Designing an antibody Fv against a Streptomyces YCII-related domain

The site on this YCII-related domain-containing protein from Streptomyces poses a problem of mixed chemistry. Strands, helices and loops place greasy side chains beside charged ones, so a binder must cover the nonpolar patches without stranding polar groups away from water. Every structure and binding effect here is computed, not measured.

Target sequence: MALYEITFAIIPPGIGPDDYEPGDLERRTGQFELADPEPAGGFVVGPPMADVHRAIKAALPEGSGVYVSRMEVVTG

Starting Fv: VH: QVQLVQSGAEVKKPGASVKVSCKASGYTFTNYYIQWVRQAPGQGLEWMGEINPKSGSAEYTENFKDRVTMTRDTSTSTVYMELSSLRSEDTAVYYCARERSIDEPPNAFDVWGQGTLVTVSS VL: DIQMTQSPSSLSASVGDRVTITCGASENVHIFLNWYQQKPGKAPKLLIYGTKKLADGVPSRFSGSGSGTDFTLTISSLQPEDFATYYCQNDDSPYYTFGQGTKVEIK

The predicted pose of the binder on its target:
Amino acid sequence: MALYEITFAIIPPGIGPDDYEPGDLERRTGQFELADPEPAGGFVVGPPMADVHRAIKAALPEGSGVYVSRMEVVTG
Amino acid sequence: QVQLVQSGAEVKKPGASVKVSCKASGYTFTNYYIQWVRQAPGQGLEWMGEINPKSGSAEYTENFKDRVTMTRDTSTSTVYMELSSLRSEDTAVYYCARERSIDEPPNAFDVWGQGTLVTVSS
Amino acid sequence: DIQMTQSPSSLSASVGDRVTITCGASENVHIFLNWYQQKPGKAPKLLIYGTKKLADGVPSRFSGSGSGTDFTLTISSLQPEDFATYYCQNDDSPYYTFGQGTKVEIK
């Protein structure tokens, strides 16, 4: 388990791809505890994208989408 | 106006190291991440990693993390990528690129260096 | 890792043709998909970001569409300077990946 600082954009439930531009979305930064997988892929940051998205979506209204723009391990 | 200018072509033997420089101009150096992408002859683009020029923090793909180091010098607005233990498969053009804005989506690579050919041959 | 798969790998077309290139993502990337153009011996150039936004200086004959896992780059009337290789890219921060490229050649 490691703590990650993640910056993400929120896609509100019920809006489609024609309803927004990338810059229109609310952005937040939060800290999330995630398990690191076995090092087997080409990823520097560790946890699978599906786990990252699931953790963020758990803090959002049902049906929200998420775009991750930055992710860093918290070292201190 | 906005430019990334890379160091010149290198010829190396297997087992050597190469250090490629990427000098930024025309913008505030510390406000934009620098990405490194390589392209072997006749092949596609492979993302290697990135550096935050404000903090100096760097992230690398698994394929390179044991052999690559990215650093920067804020006084000269320059990023460096050093690849060690070179193999013939490392023969490629190495590009630095700037993403559009730190922490603002989308993270598209809007300015590219001219590329640096690194040839690894015996 | 998100895999990006382009189709076709190459195509031949004439000046004035409408050209369509597709890019499939292995996972939902919503609208966060970029396109690059690369000519032989040159660095890639950002063409489209966020699925459909044209980068500065890109002609309006280029357009992008799609969402989720299926994306399209269209050149409405191919010009001599458009013969190049085109790459799509997922720009989700922990997983920057490029498609394998689509080469557009003169017929």

Binder residues carry HC for the heavy chain or LC for the light chain, and residues without a prefix belong to the target. Numbering runs sequentially along each chain rather than following an antibody scheme. The baseline is the best design so far, and each trial edits it.

Trial 1. LC D92Y and LC Y95K alter CDR-L3, where the aspartate hydrogen-bonds to H53, and the tyrosine rests on M49 and bonds to the P47 backbone. With these edits, predicted binding appears diminished, and the baseline stays. No reliable pose emerges. Crowding near H53 or a charge beside nonpolar M49 could be responsible.

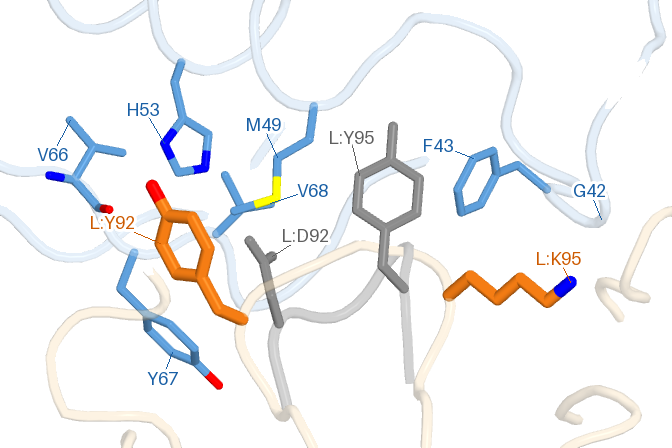
LC D92Y and LC Y95K are overlaid on the earlier pose near F43, M49 and H53, with old side chains gray, new ones orange and target residues blue. Each close-up shows one of several predicted models, with close polar atoms joined by dashes; the text counts only contacts that most of the models share.

Trial 2. HC P106L replaces a CDR-H3 proline lying against P22, while LC Y95V replaces the tyrosine touching P47 and M49. The pair makes for a much worse predicted binder and is dropped. The variant cannot be placed with confidence. Valine lacks tyrosine's reach and hydroxyl, and leucine may reshape CDR-H3, but the effects cannot be separated.

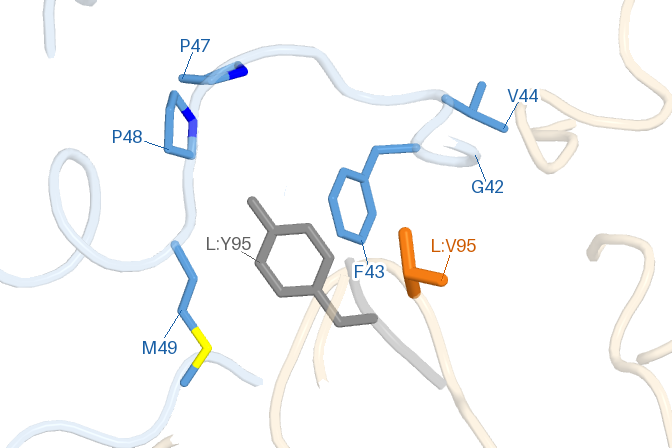
LC Y95V is overlaid on the earlier pose near F43, P47 and M49.

Trial 3. HC I102E changes a CDR-H3 residue with no lasting target contact, and LC S93Y changes a CDR-L3 serine that touches S69 and pairs backbones with V68. Of the two designs, the better predicted binder is the variant, which becomes the baseline. The tyrosine keeps the backbone pairing, lies along V68 through M71, and hydrogen-bonds to the M71 backbone. HC E102 stays out of contact, while LC K52 gains a salt bridge to D18. Wider coverage of the strand is a plausible cause, though neither edit is tested alone.

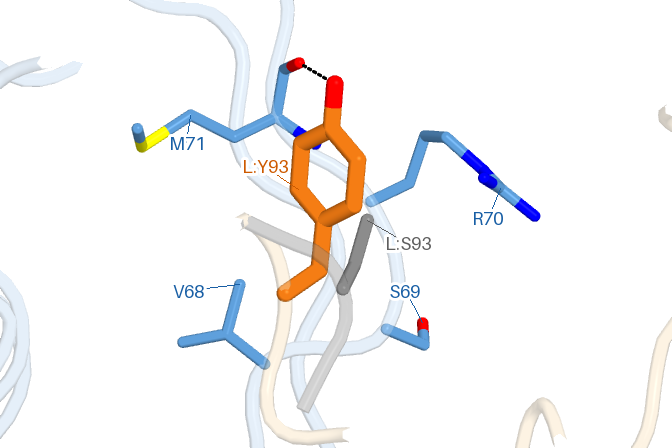
LC S93Y is shown beside V68, S69, R70 and M71.

Trial 4. HC D103W replaces a CDR-H3 aspartate whose backbone hydrogen-bonds to R27. Carrying it, the binder is predicted to be far weaker, so the baseline stands. No dependable pose is found. Tryptophan retains the backbone groups, so its bulk or the loss of negative charge near R27 is the likelier trouble.

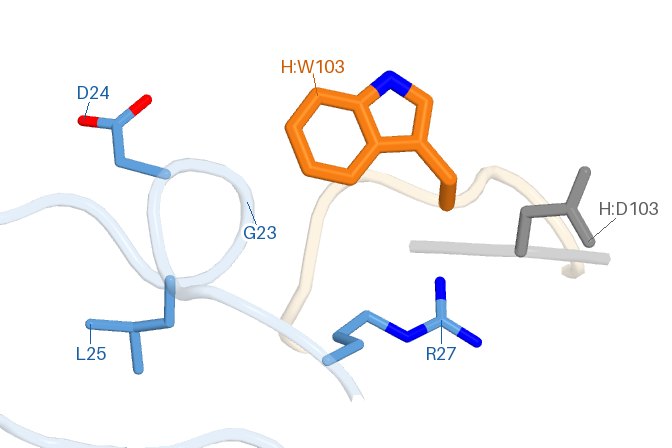
HC D103W is overlaid on the earlier pose near G23, D24, L25 and R27.

Trial 5. LC K53Y replaces a CDR-L2 lysine that lies against E21 and forms a salt bridge with it. Predicted binding appears essentially unaffected, and the edit is not kept. The ring contacts E21 and P22, while CDR-H3 loses contacts with P22 and G23, and LC Y95 loses its bond to P47. The new packing may roughly offset these losses and the missing ion pair.

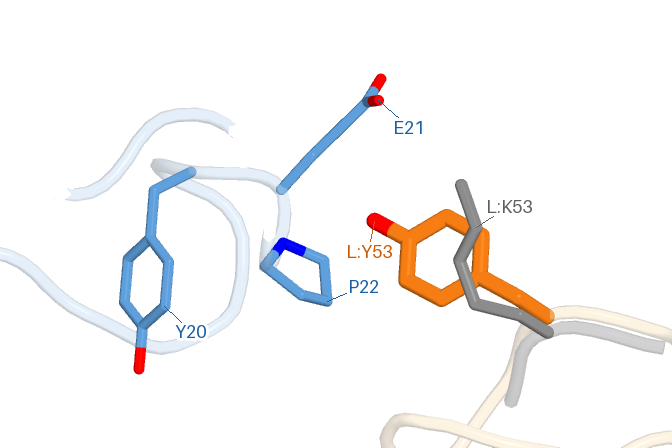
LC K53Y is shown beside Y20, E21 and P22.

Trial 6. LC F32L changes a CDR-L1 phenylalanine nestled against P22 and Y67. This makes for a much worse binder in the prediction, and the baseline holds. The complex has no trustworthy pose. Leucine is also hydrophobic, which suggests that the size and flat face of the ring matter between proline and tyrosine.

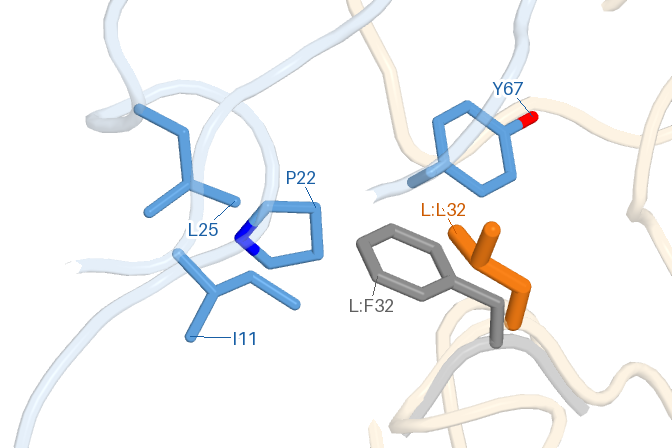
LC F32L is overlaid on the earlier pose near I11, P22, L25 and Y67.

Trial 7. HC P105E replaces a CDR-H3 proline touching P22, R27 and Y67. The better predicted binder, by a wide margin, is the baseline, which is retained. The variant finds no settled pose. Although R27 could offer a partner, a fourth consecutive acidic residue in this loop may be poorly tolerated beside P22 and Y67.

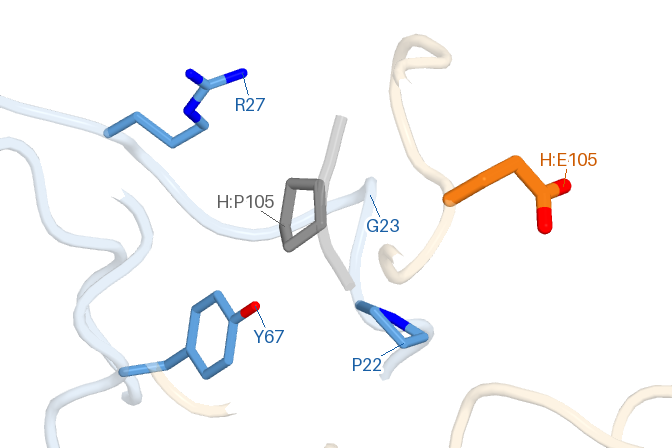
HC P105E is overlaid on the earlier pose near P22, G23, R27 and Y67.

Trial 8. LC D92E lengthens the CDR-L3 aspartate, which now touches M49 and Y67 and hydrogen-bonds to H53 and the V68 backbone. The variant is expected to be a stronger binder and becomes the baseline. Glutamate keeps both bonds and packs against Y67 and V68. LC P94 picks up M49, while a few neighboring contacts lapse. The extra methylene may let the acid reach its partners more comfortably.

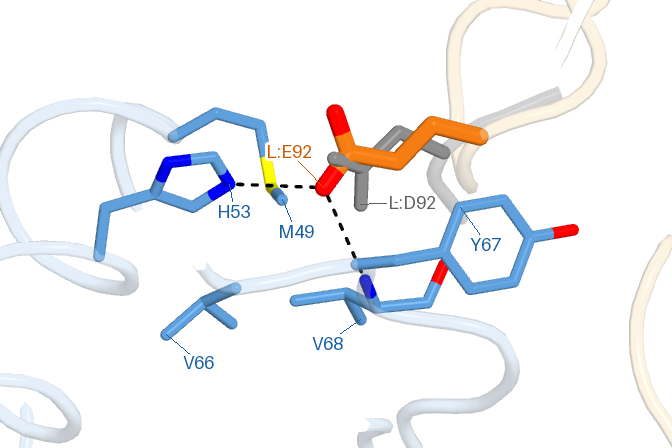
LC D92E is shown among M49, H53, V66, Y67 and V68.

Trial 9. HC P105M returns to the proline against P22, R27 and Y67. In its presence, modelled binding appears enhanced, and the edit is carried forward. Methionine only grazes R27, and HC D103 loses its backbone bond there, so the contacts do not explain the gain. Since proline is dispensable, the glutamate in trial 7 probably suffered from its charge.

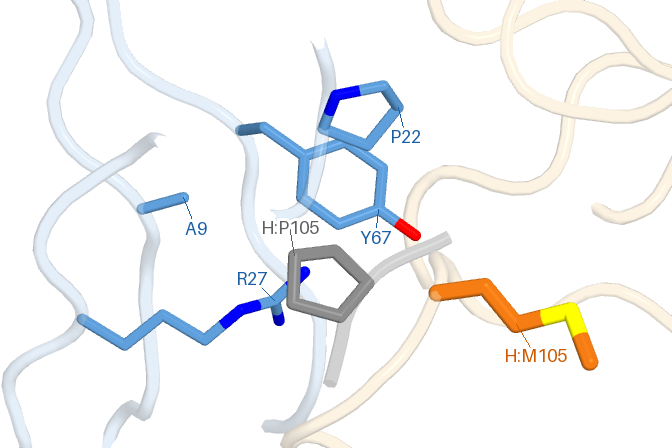
HC P105M is shown near A9, P22, R27 and Y67.

Trial 10. HC Y33F, HC N107V, LC F32M and LC Y96N come together. HC Y33 in CDR-H1 touches R70 and bonds to E72, while HC N107 in CDR-H3 bonds to Y67 and the S69 backbone. LC F32 contacts P22 and Y67, and LC Y96 in CDR-L3 brushes S69 and R70. The set makes for a far worse predicted binder and is discarded. HC F33 and LC M32 keep their packing, but the E72 bond goes, HC V107 and LC N96 make no steady contact, and LC Y93 loses its bond to M71. Lost hydrogen bonds along the strand are a likely cause, though no single edit can be blamed.

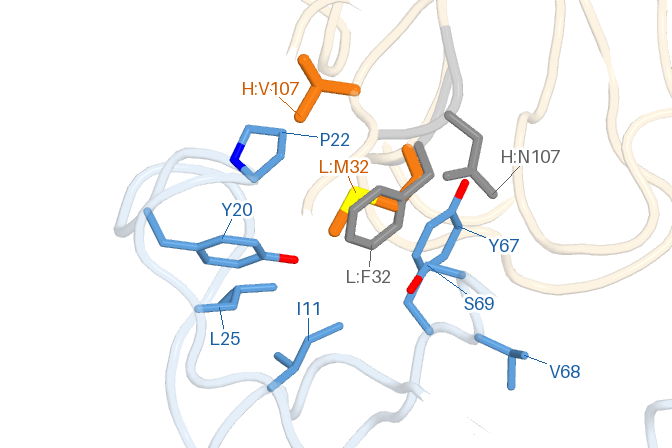
LC F32M and HC N107V are shown near P22, L25, Y67 and S69.

Trial 11. HC N107A removes the amide from the residue bonding to Y67 and S69, and LC E92Y replaces the acid bonding to H53 and V68. The baseline is by far the better predicted binder and remains in place. No credible pose results. Each position has now been changed this way in another unfavorable combination, which hints that both polar side chains matter without isolating either.

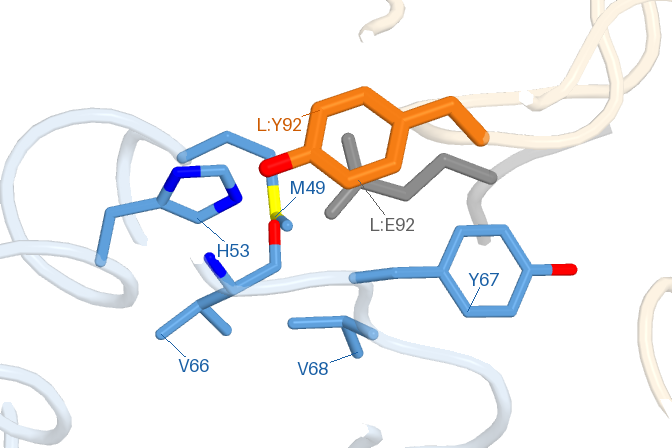
LC E92Y is overlaid on the earlier pose near M49, H53, Y67 and V68.

Trial 12. HC S57R and HC A58T alter CDR-H2 residues with no persistent target contact. The variant is predicted to bind about as well as the baseline and is not adopted. Arginine forms a salt bridge with E72, threonine stays clear, and HC T61, HC E62 and LC Y95 gain contacts with F43. An ion pair at the rim may repay little more than the cost of shedding water.

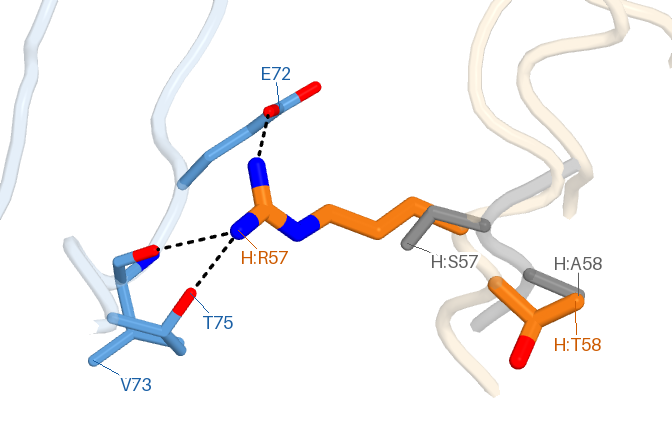
HC S57R and HC A58T are shown near E72, V73 and T75.

Trial 13. HC E102I, LC E92D and LC Y93S restore starting residues, accompanied by HC F109L in CDR-H3. Neither HC position holds a steady contact, whereas LC E92 engages H53, Y67 and V68, and LC Y93 spans V68 through M71. Predicted binding appears diminished, so the baseline continues. Aspartate keeps H53 but loses the V68 bond, and serine gives up S69 and M71. HC I102 gains a backbone bond to R27, and HC L109 touches no target residue steadily. The result fits the idea that the longer CDR-L3 side chains help, though the four edits are confounded.

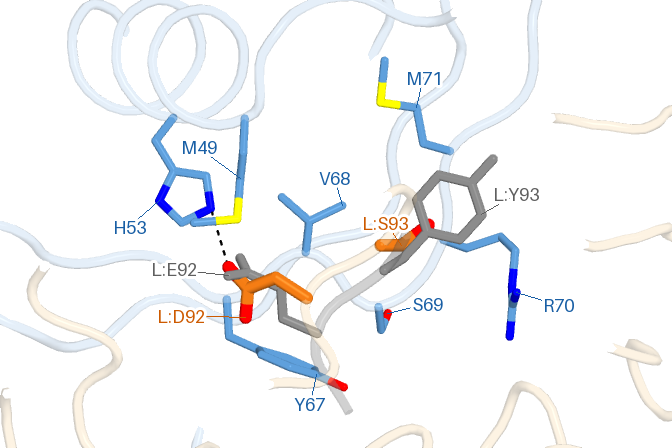
LC Y93S and LC E92D are shown near H53 and the strand from Y67 to M71.

Trial 14. HC S57R, HC E99I, HC P106G and LC I31K are combined. HC S57 has no steady contact, HC E99 in CDR-H3 forms a salt bridge with R70, and HC P106 touches P22. LC I31 in CDR-L1 lies against P17, Y20, E21 and P22. Together the edits make for a better predicted binder, and all four enter the baseline. The new HC residues barely reach the target. Lysine, however, preserves most of the packing, bonds to the P17 and Y20 backbones, and pairs with E21, where LC K52 also takes over a salt bridge from LC K53. Lysine's greasy stem and charged tip seem well suited here, but its share of the gain is unknown.

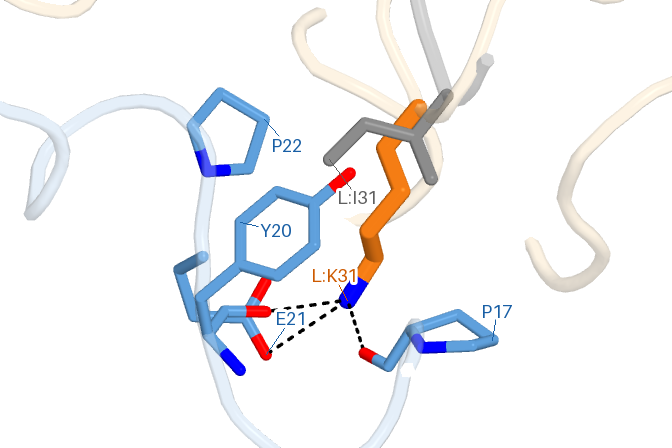
LC I31K is shown beside P17, Y20, E21 and P22.

Trial 15. LC D91E lengthens a CDR-L3 aspartate that hydrogen-bonds to Y67 through both backbone and side chain. The variant is computed to be a much weaker binder, and the baseline stays. Glutamate keeps those bonds and adds packing, but HC N107 loses its bond to Y67, and HC E59 and HC Y60 leave F43. The extra length, helpful at LC position 92, may here displace the heavy chain.

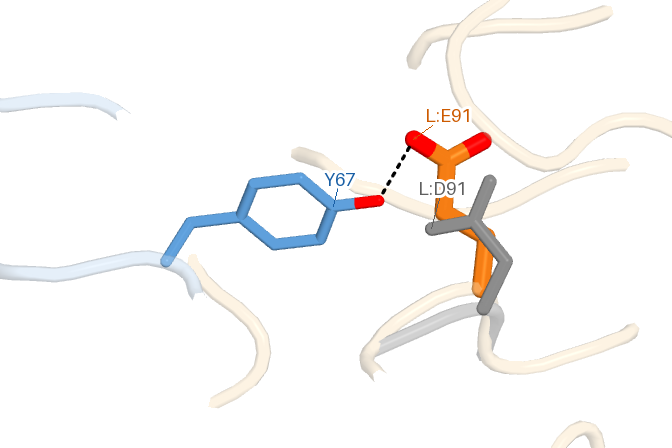
LC D91E is shown beside Y67.

The best design overall comes from trial 14 and is predicted, with a confidently modelled interface, to bind far better than the start. It carries HC S57R, HC E99I, HC I102E, HC P105M, HC P106G, LC I31K, LC D92E and LC S93Y.

Final Fv: VH: QVQLVQSGAEVKKPGASVKVSCKASGYTFTNYYIQWVRQAPGQGLEWMGEINPKSGRAEYTENFKDRVTMTRDTSTSTVYMELSSLRSEDTAVYYCARIRSEDEMGNAFDVWGQGTLVTVSS VL: DIQMTQSPSSLSASVGDRVTITCGASENVHKFLNWYQQKPGKAPKLLIYGTKKLADGVPSRFSGSGSGTDFTLTISSLQPEDFATYYCQNDEYPYYTFGQGTKVEIK

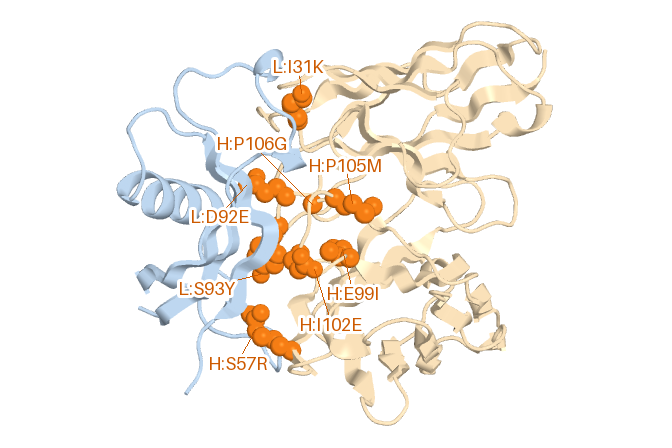
The final complex is shown with the target pale blue, the binder pale orange and side chains that differ from the start as orange spheres.

The predictions favor a binder anchored along the strand from Y67 to M71. They prefer a short acid at LC D91 and a longer one at LC E92, reaching H53 and V68. Evidence from combined edits also supports an aromatic at LC Y93 and an amide at HC N107. R70 is held by HC Y33, HC E50 and LC Y96, and the favored design does without its salt bridge to HC E99. On the neighboring patch, the predictions favor a ring at LC F32 against P22 and Y67, and probably a lysine at LC K31 for E21 and the nearby backbone.

They disfavor LC F32L, LC D91E, HC D103W and HC P105E, and suggest caution in replacing LC Y95 or putting tyrosine at LC position 92. Extra contacts alone do not ensure better predicted binding: side-chain length, shape and charge all need to suit the spot.